The target was bacterial holo-[acyl-carrier-protein] synthase.

Target sequence: MIHGIGTDIVQIERVQRSLDRHGARFAARILAASERDGFAASRDPARFLAKRFAAKEAFGKALGTGVAIPATLHAVAVDHDERGKPLYCYGTALAGFLAERGLSAHLSLTDEVDYVVAFALIEKR

Starting minibinder: RVNYEDLSNDEVDNEYWAFTMMLRIARAELQIEGLDEEERRSLRDEIRSAEENIEELEEIQRRRQ

Backbone model:
């Protein structure tokens, strides 16, 4: 059963301008701890951030809470499987919250030169 | 302290987006249990600063309409 869906679109240049003006503080507000090494190694930091931000916004919309406790930007992370497919990962509290409610989330990410789009689907069993 | 009057409309809109996003995040983090007083004060200061910047940016947006 579908619990909810969420979409988000992020202009990469908007993220780039914010990163340039606000620096590491801006990135730290978006990134979960597990994402920091990937960000530091990225050849396109603004696109990296935009993908994470869009994915986490879409998750909050699909959950129905928005980006708020328990689904803060730091509680949700984006990782990839061995084939490079993006997937959601969670801090302990959020993982427990989802498990108690039988919720599982799916992520689809796409980007163009200027934009990132994220789609989240949360199903309930 | 930033003088936003020198920014283009796109730059003002971008700053507005950045501060509203940071404000939302800081408000959510303030709700985390177990914050010590220093962390809580830091978040409240960040919220106040963001609110002040947002108010200034909104005024500029209204004037340029």

Every structure and binding outcome here came from a model's predictions, and nothing was measured at the bench.

The first variant carried M21Q, in the binder's first helix, where the methionine lay against the target's F26, I30 and F53. Predicted affinity stayed about level, and the starting design remained the parent. The glutamine reached only F53, but the binder's M22 picked up a contact with target F26, which may have offset the lost packing.

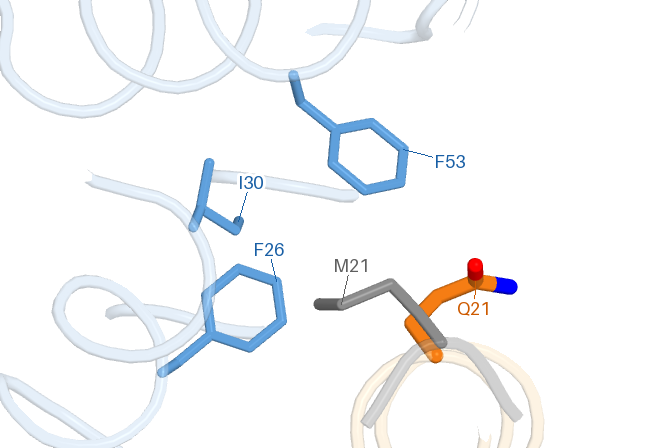
M21Q beside target F26, I30 and F53, with the old side chain gray, the new one orange and target residues blue. Throughout, dashed lines are the polar contacts of just the one model drawn; the text follows the consensus of the predictions, so the two can differ.

One turn along that helix, R24F replaced an arginine that formed a salt bridge with the target's E57. Predicted affinity fell sharply. The model could not place this variant reliably, so there were no new contacts to read. A phenyl ring cannot pair with a carboxylate, and the missing charge was a likely cause.

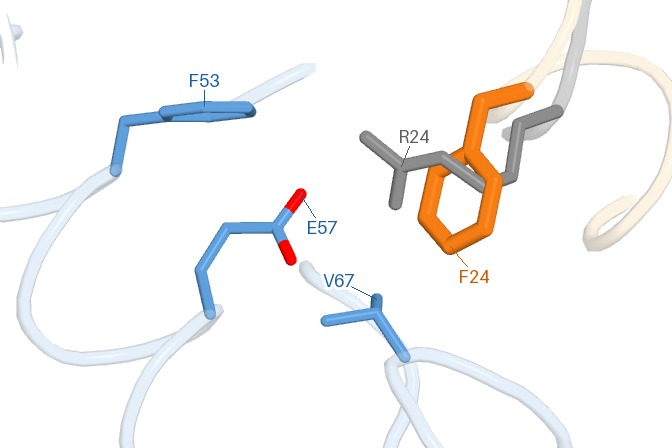
R24F with the target's F53, E57 and V67.

Next came A28M+E46R. The alanine, in the first helix, just grazed the target's loop residues V67, A68 and I69, while the glutamate, in the second helix, made a salt bridge with target R29. The pair was expected to reduce affinity, and its bound arrangement was uncertain. Methionine may have crowded the loop, or arginine may have repelled R29, but the effects could not be separated.

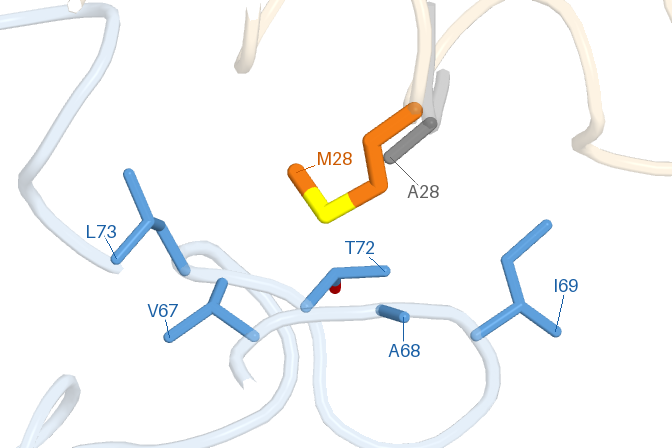
A28M near target V67, A68, I69, T72 and L73.

N14W changed a first-helix asparagine that rested against target R14 and R17 and hydrogen-bonded to S18 and the backbone of R14. Here predicted affinity dropped. No dependable pose emerged, though a bulky indole plausibly could not reproduce the hydrogen bonds of a small amide.

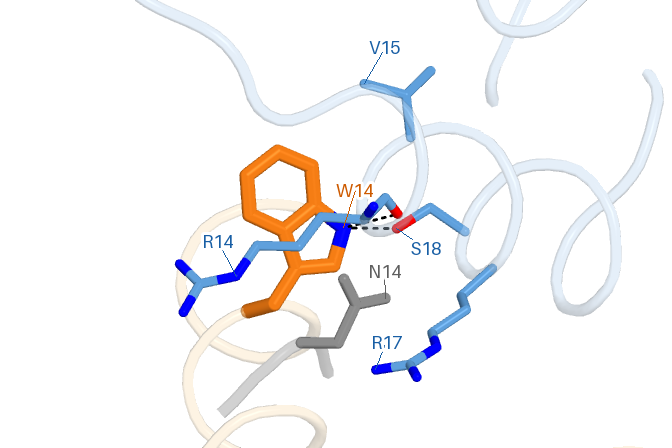
N14W among the target's R14, V15, R17 and S18.

In the middle of the first helix, M22Y replaced a methionine that leaned on target H22. The substitution left predicted affinity essentially unchanged and was not kept. The tyrosine hydrogen-bonded to H22 and lay against the target's H22, R25, F26 and R29. The contacts did not explain why this broader footprint brought no benefit.

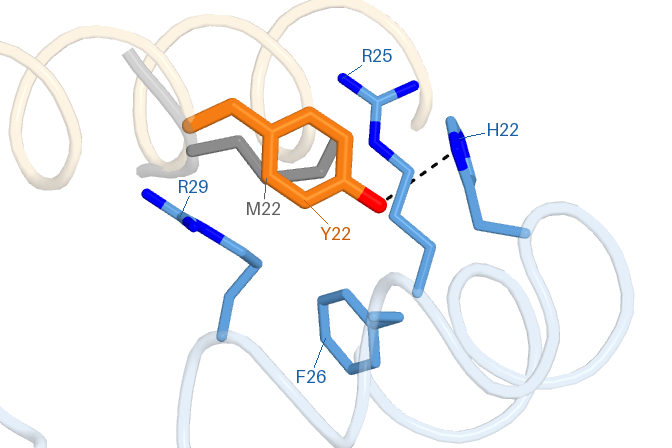
M22Y with target H22, R25, F26 and R29.

The binder's E15, also in the first helix, lay along target R21, formed a salt bridge with it and hydrogen-bonded to H22. With E15L, predicted affinity fell steeply, and the model settled on no clear complex. Leucine offers neither a charge nor a hydrogen-bond acceptor, which suggested that packing alone was not enough at this spot.

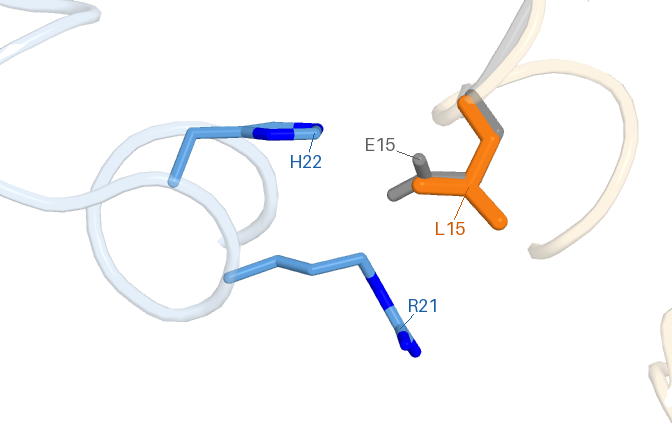
E15L, laid onto the parent's pose, beside target R21 and H22.

R24M returned to the binder arginine that paired with target E57. This substitution was expected to reduce affinity greatly, and it gave no trustworthy pose. Methionine is long and flexible like arginine, yet it fared much as phenylalanine had. Together the two variants pointed to the charged end of the side chain as the part that mattered.

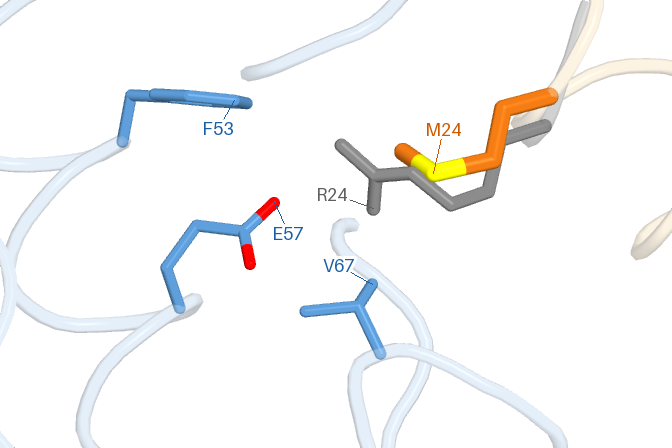
R24M alongside target F53, E57 and V67.

L7F+E46D combined a change at a binder loop leucine, which only brushed target R21, with a shortening of the glutamate that paired with target R29. Predicted affinity rose, and this variant became the parent. The phenylalanine settled against R21, the aspartate formed salt bridges with target R25 and R29, and the binder's Q31 gained a contact with target I69. An aromatic face suits an arginine, and so does a well-placed carboxylate, so either substitution or both could have been responsible.

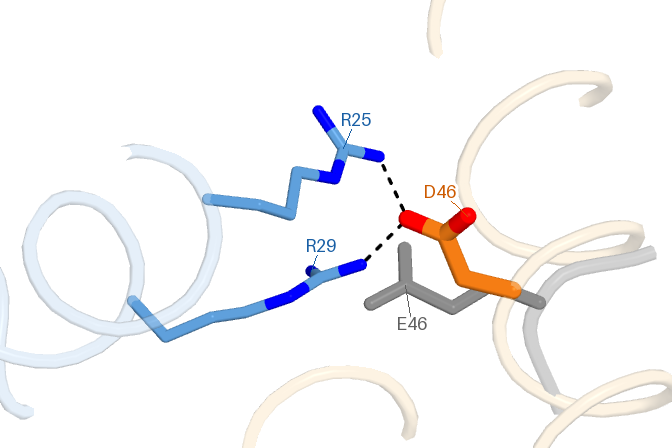
E46D with the target's R25 and R29.

On that parent, M22N+D46Y replaced the methionine, now touching target H22 and F26, and the aspartate that bridged target R25 and R29. The result was a large fall in predicted affinity, with no reliable placement of the binder. Hydrophobic packing and charge pairing were probably lost together, and neither substitution could be blamed alone.

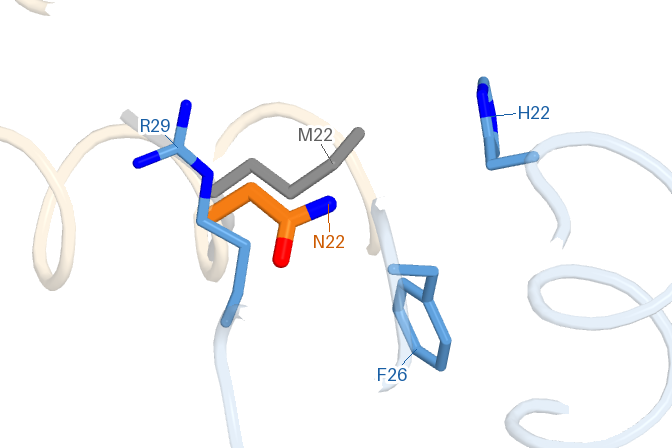
M22N, laid onto the parent's pose, near target H22, F26 and R29.

A18Y altered a first-helix alanine that made only glancing contact with the target's S18 and H22. Predicted affinity rose markedly, and the substitution was carried forward. The tyrosine lay against target H22 and F26, while the binder's M22 gave up its contact with H22. The ring probably filled space that alanine had left open, meeting the target's own aromatic side chains.

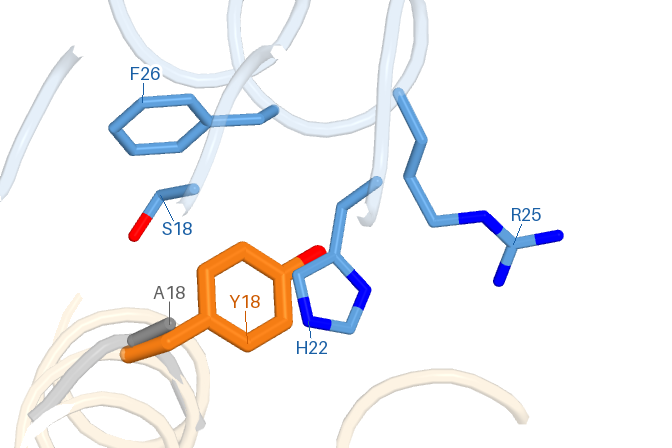
A18Y amid target S18, H22, R25 and F26.

N14Q lengthened the asparagine that, in this parent, touched target R14 and R17 and hydrogen-bonded to S18. Predicted affinity hardly moved, so the asparagine stayed. Glutamine kept those contacts and added hydrogen bonds to R14, including its backbone. Elsewhere, binder D10 formed a salt bridge with target R17, and binder Y18 reached target S18. The additions brought no evident gain, but the position seemed to accept either amide more readily than tryptophan.

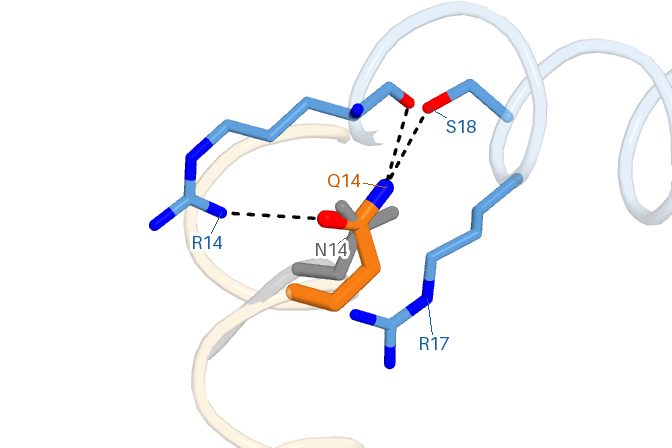
N14Q beside the target's R14, R17 and S18.

Near the end of the first helix, E29D shortened a glutamate that rested on target H74 and hydrogen-bonded to it. No real change in affinity was expected, and the parent was retained. The aspartate only skimmed target T72 and H74, while binder A28 met target A68 and binder I32 met target T72. Either the hydrogen bond contributed little or the new packing made up for it.

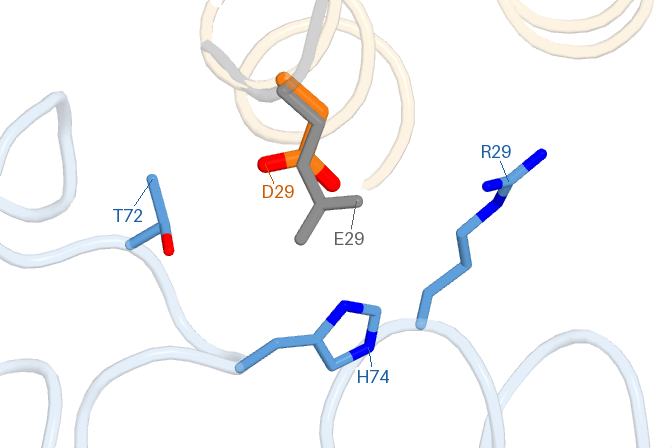
E29D with target R29, T72 and H74.

Y18L exchanged the tyrosine that sat against target H22 and F26. Predicted affinity fell a long way. Leucine still touched both, and S18 as well, but contacts disappeared elsewhere: binder W17 lost target F26, binder I25 lost target R29, and binder S42 lost its hydrogen bond to that same arginine. The flat ring may have seated the whole binder in a way that a branched aliphatic side chain could not.

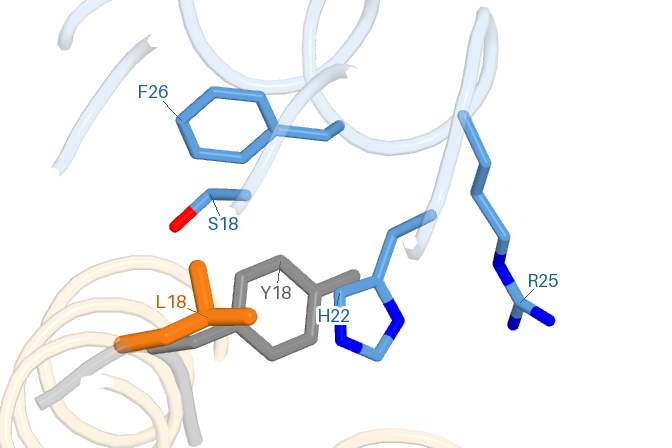
Y18L among target S18, H22, R25 and F26.

In the binder's N-terminal loop, V2D replaced a valine that contacted target R21. Predicted affinity held roughly steady, and the substitution was not adopted. The aspartate made a salt bridge with R21, perhaps worth no more than the packing it replaced in a segment likely to be mobile and exposed to water.

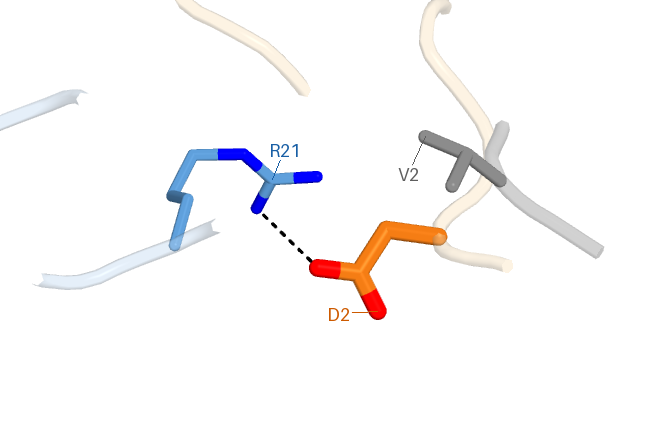
V2D next to the target's R21.

I32V trimmed an isoleucine, in the loop between the binder's helices, that lay against target I69. This was expected to enhance affinity, and the variant became the parent. Valine touched the same residue, so the contacts did not explain the gain, although a smaller side chain may have fitted the target's loop more easily.

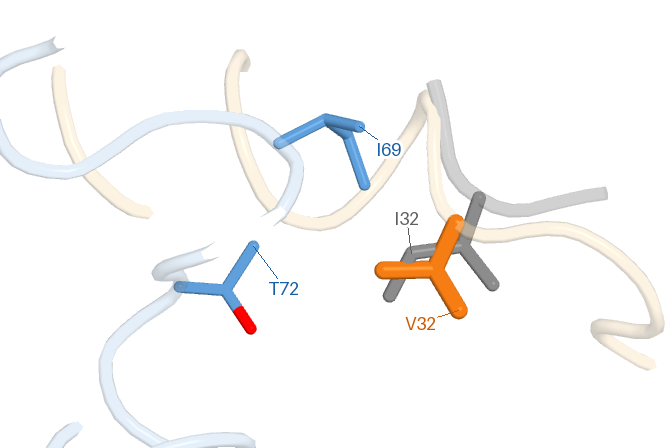
I32V near target I69 and T72.

Y18E+D46R put an acid in place of the ring against target H22 and F26, and reversed the charge that paired with target R25 and R29. Predicted affinity plunged, and the model found no convincing pose. Losing the aromatic packing and pointing an arginine toward other arginines were both plausible costs, though this variant could not apportion them.

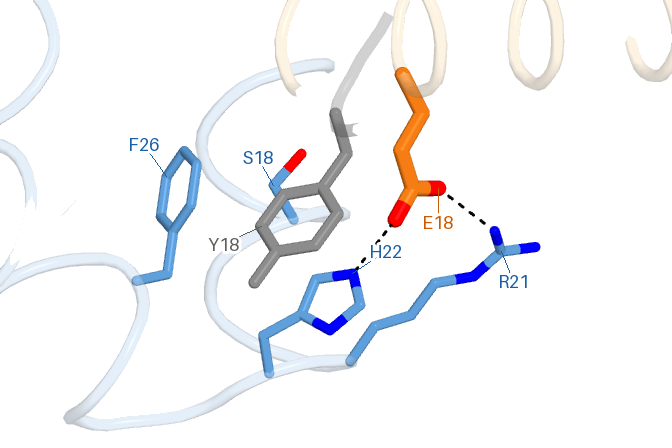
Y18E with the target's S18, R21, H22 and F26.

The best design overall was therefore L7F+A18Y+I32V+E46D, with a predicted affinity far above that of the start.

Final minibinder: RVNYEDFSNDEVDNEYWYFTMMLRIARAELQVEGLDEEERRSLRDDIRSAEENIEELEEIQRRRQ

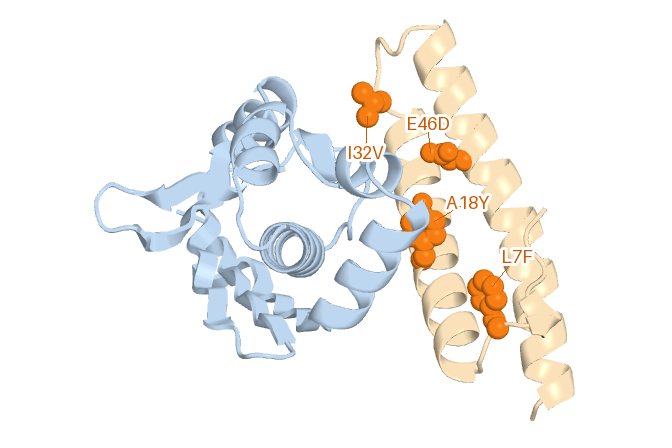
The whole final complex, with the target pale blue, the binder pale orange and side chains that differ from the start as orange spheres.

So what did this target want from a binder? The predictions favored an aromatic and hydrophobic center on the first helix. Tyrosine at binder position 18, against target H22 and F26, gave the clearest gain, and neither alanine nor leucine came close. Beside it, binder W17 and M21 covered target F26 and F53, although glutamine was tolerated at 21 and tyrosine at 22.

Around that center, the predictions favored matched polar partners: binder R24 for target E57, binder E15 for target R21 and H22, and an amide at binder position 14 for target S18. They also appeared to favor an acid at binder position 46, facing target R25 and R29, though that position was only ever changed alongside another. In the binder's loops, valine was preferred to isoleucine at 32, and phenylalanine at 7 was favored jointly with aspartate at 46.

The changes to avoid, by the same predictions, were hydrophobic replacements for the charges at binder positions 15 and 24, tryptophan at 14, loss of the ring at 18 and, probably, loss of the negative charge at 46. Extra contacts alone were a poor guide, since several variants added them without raising predicted affinity.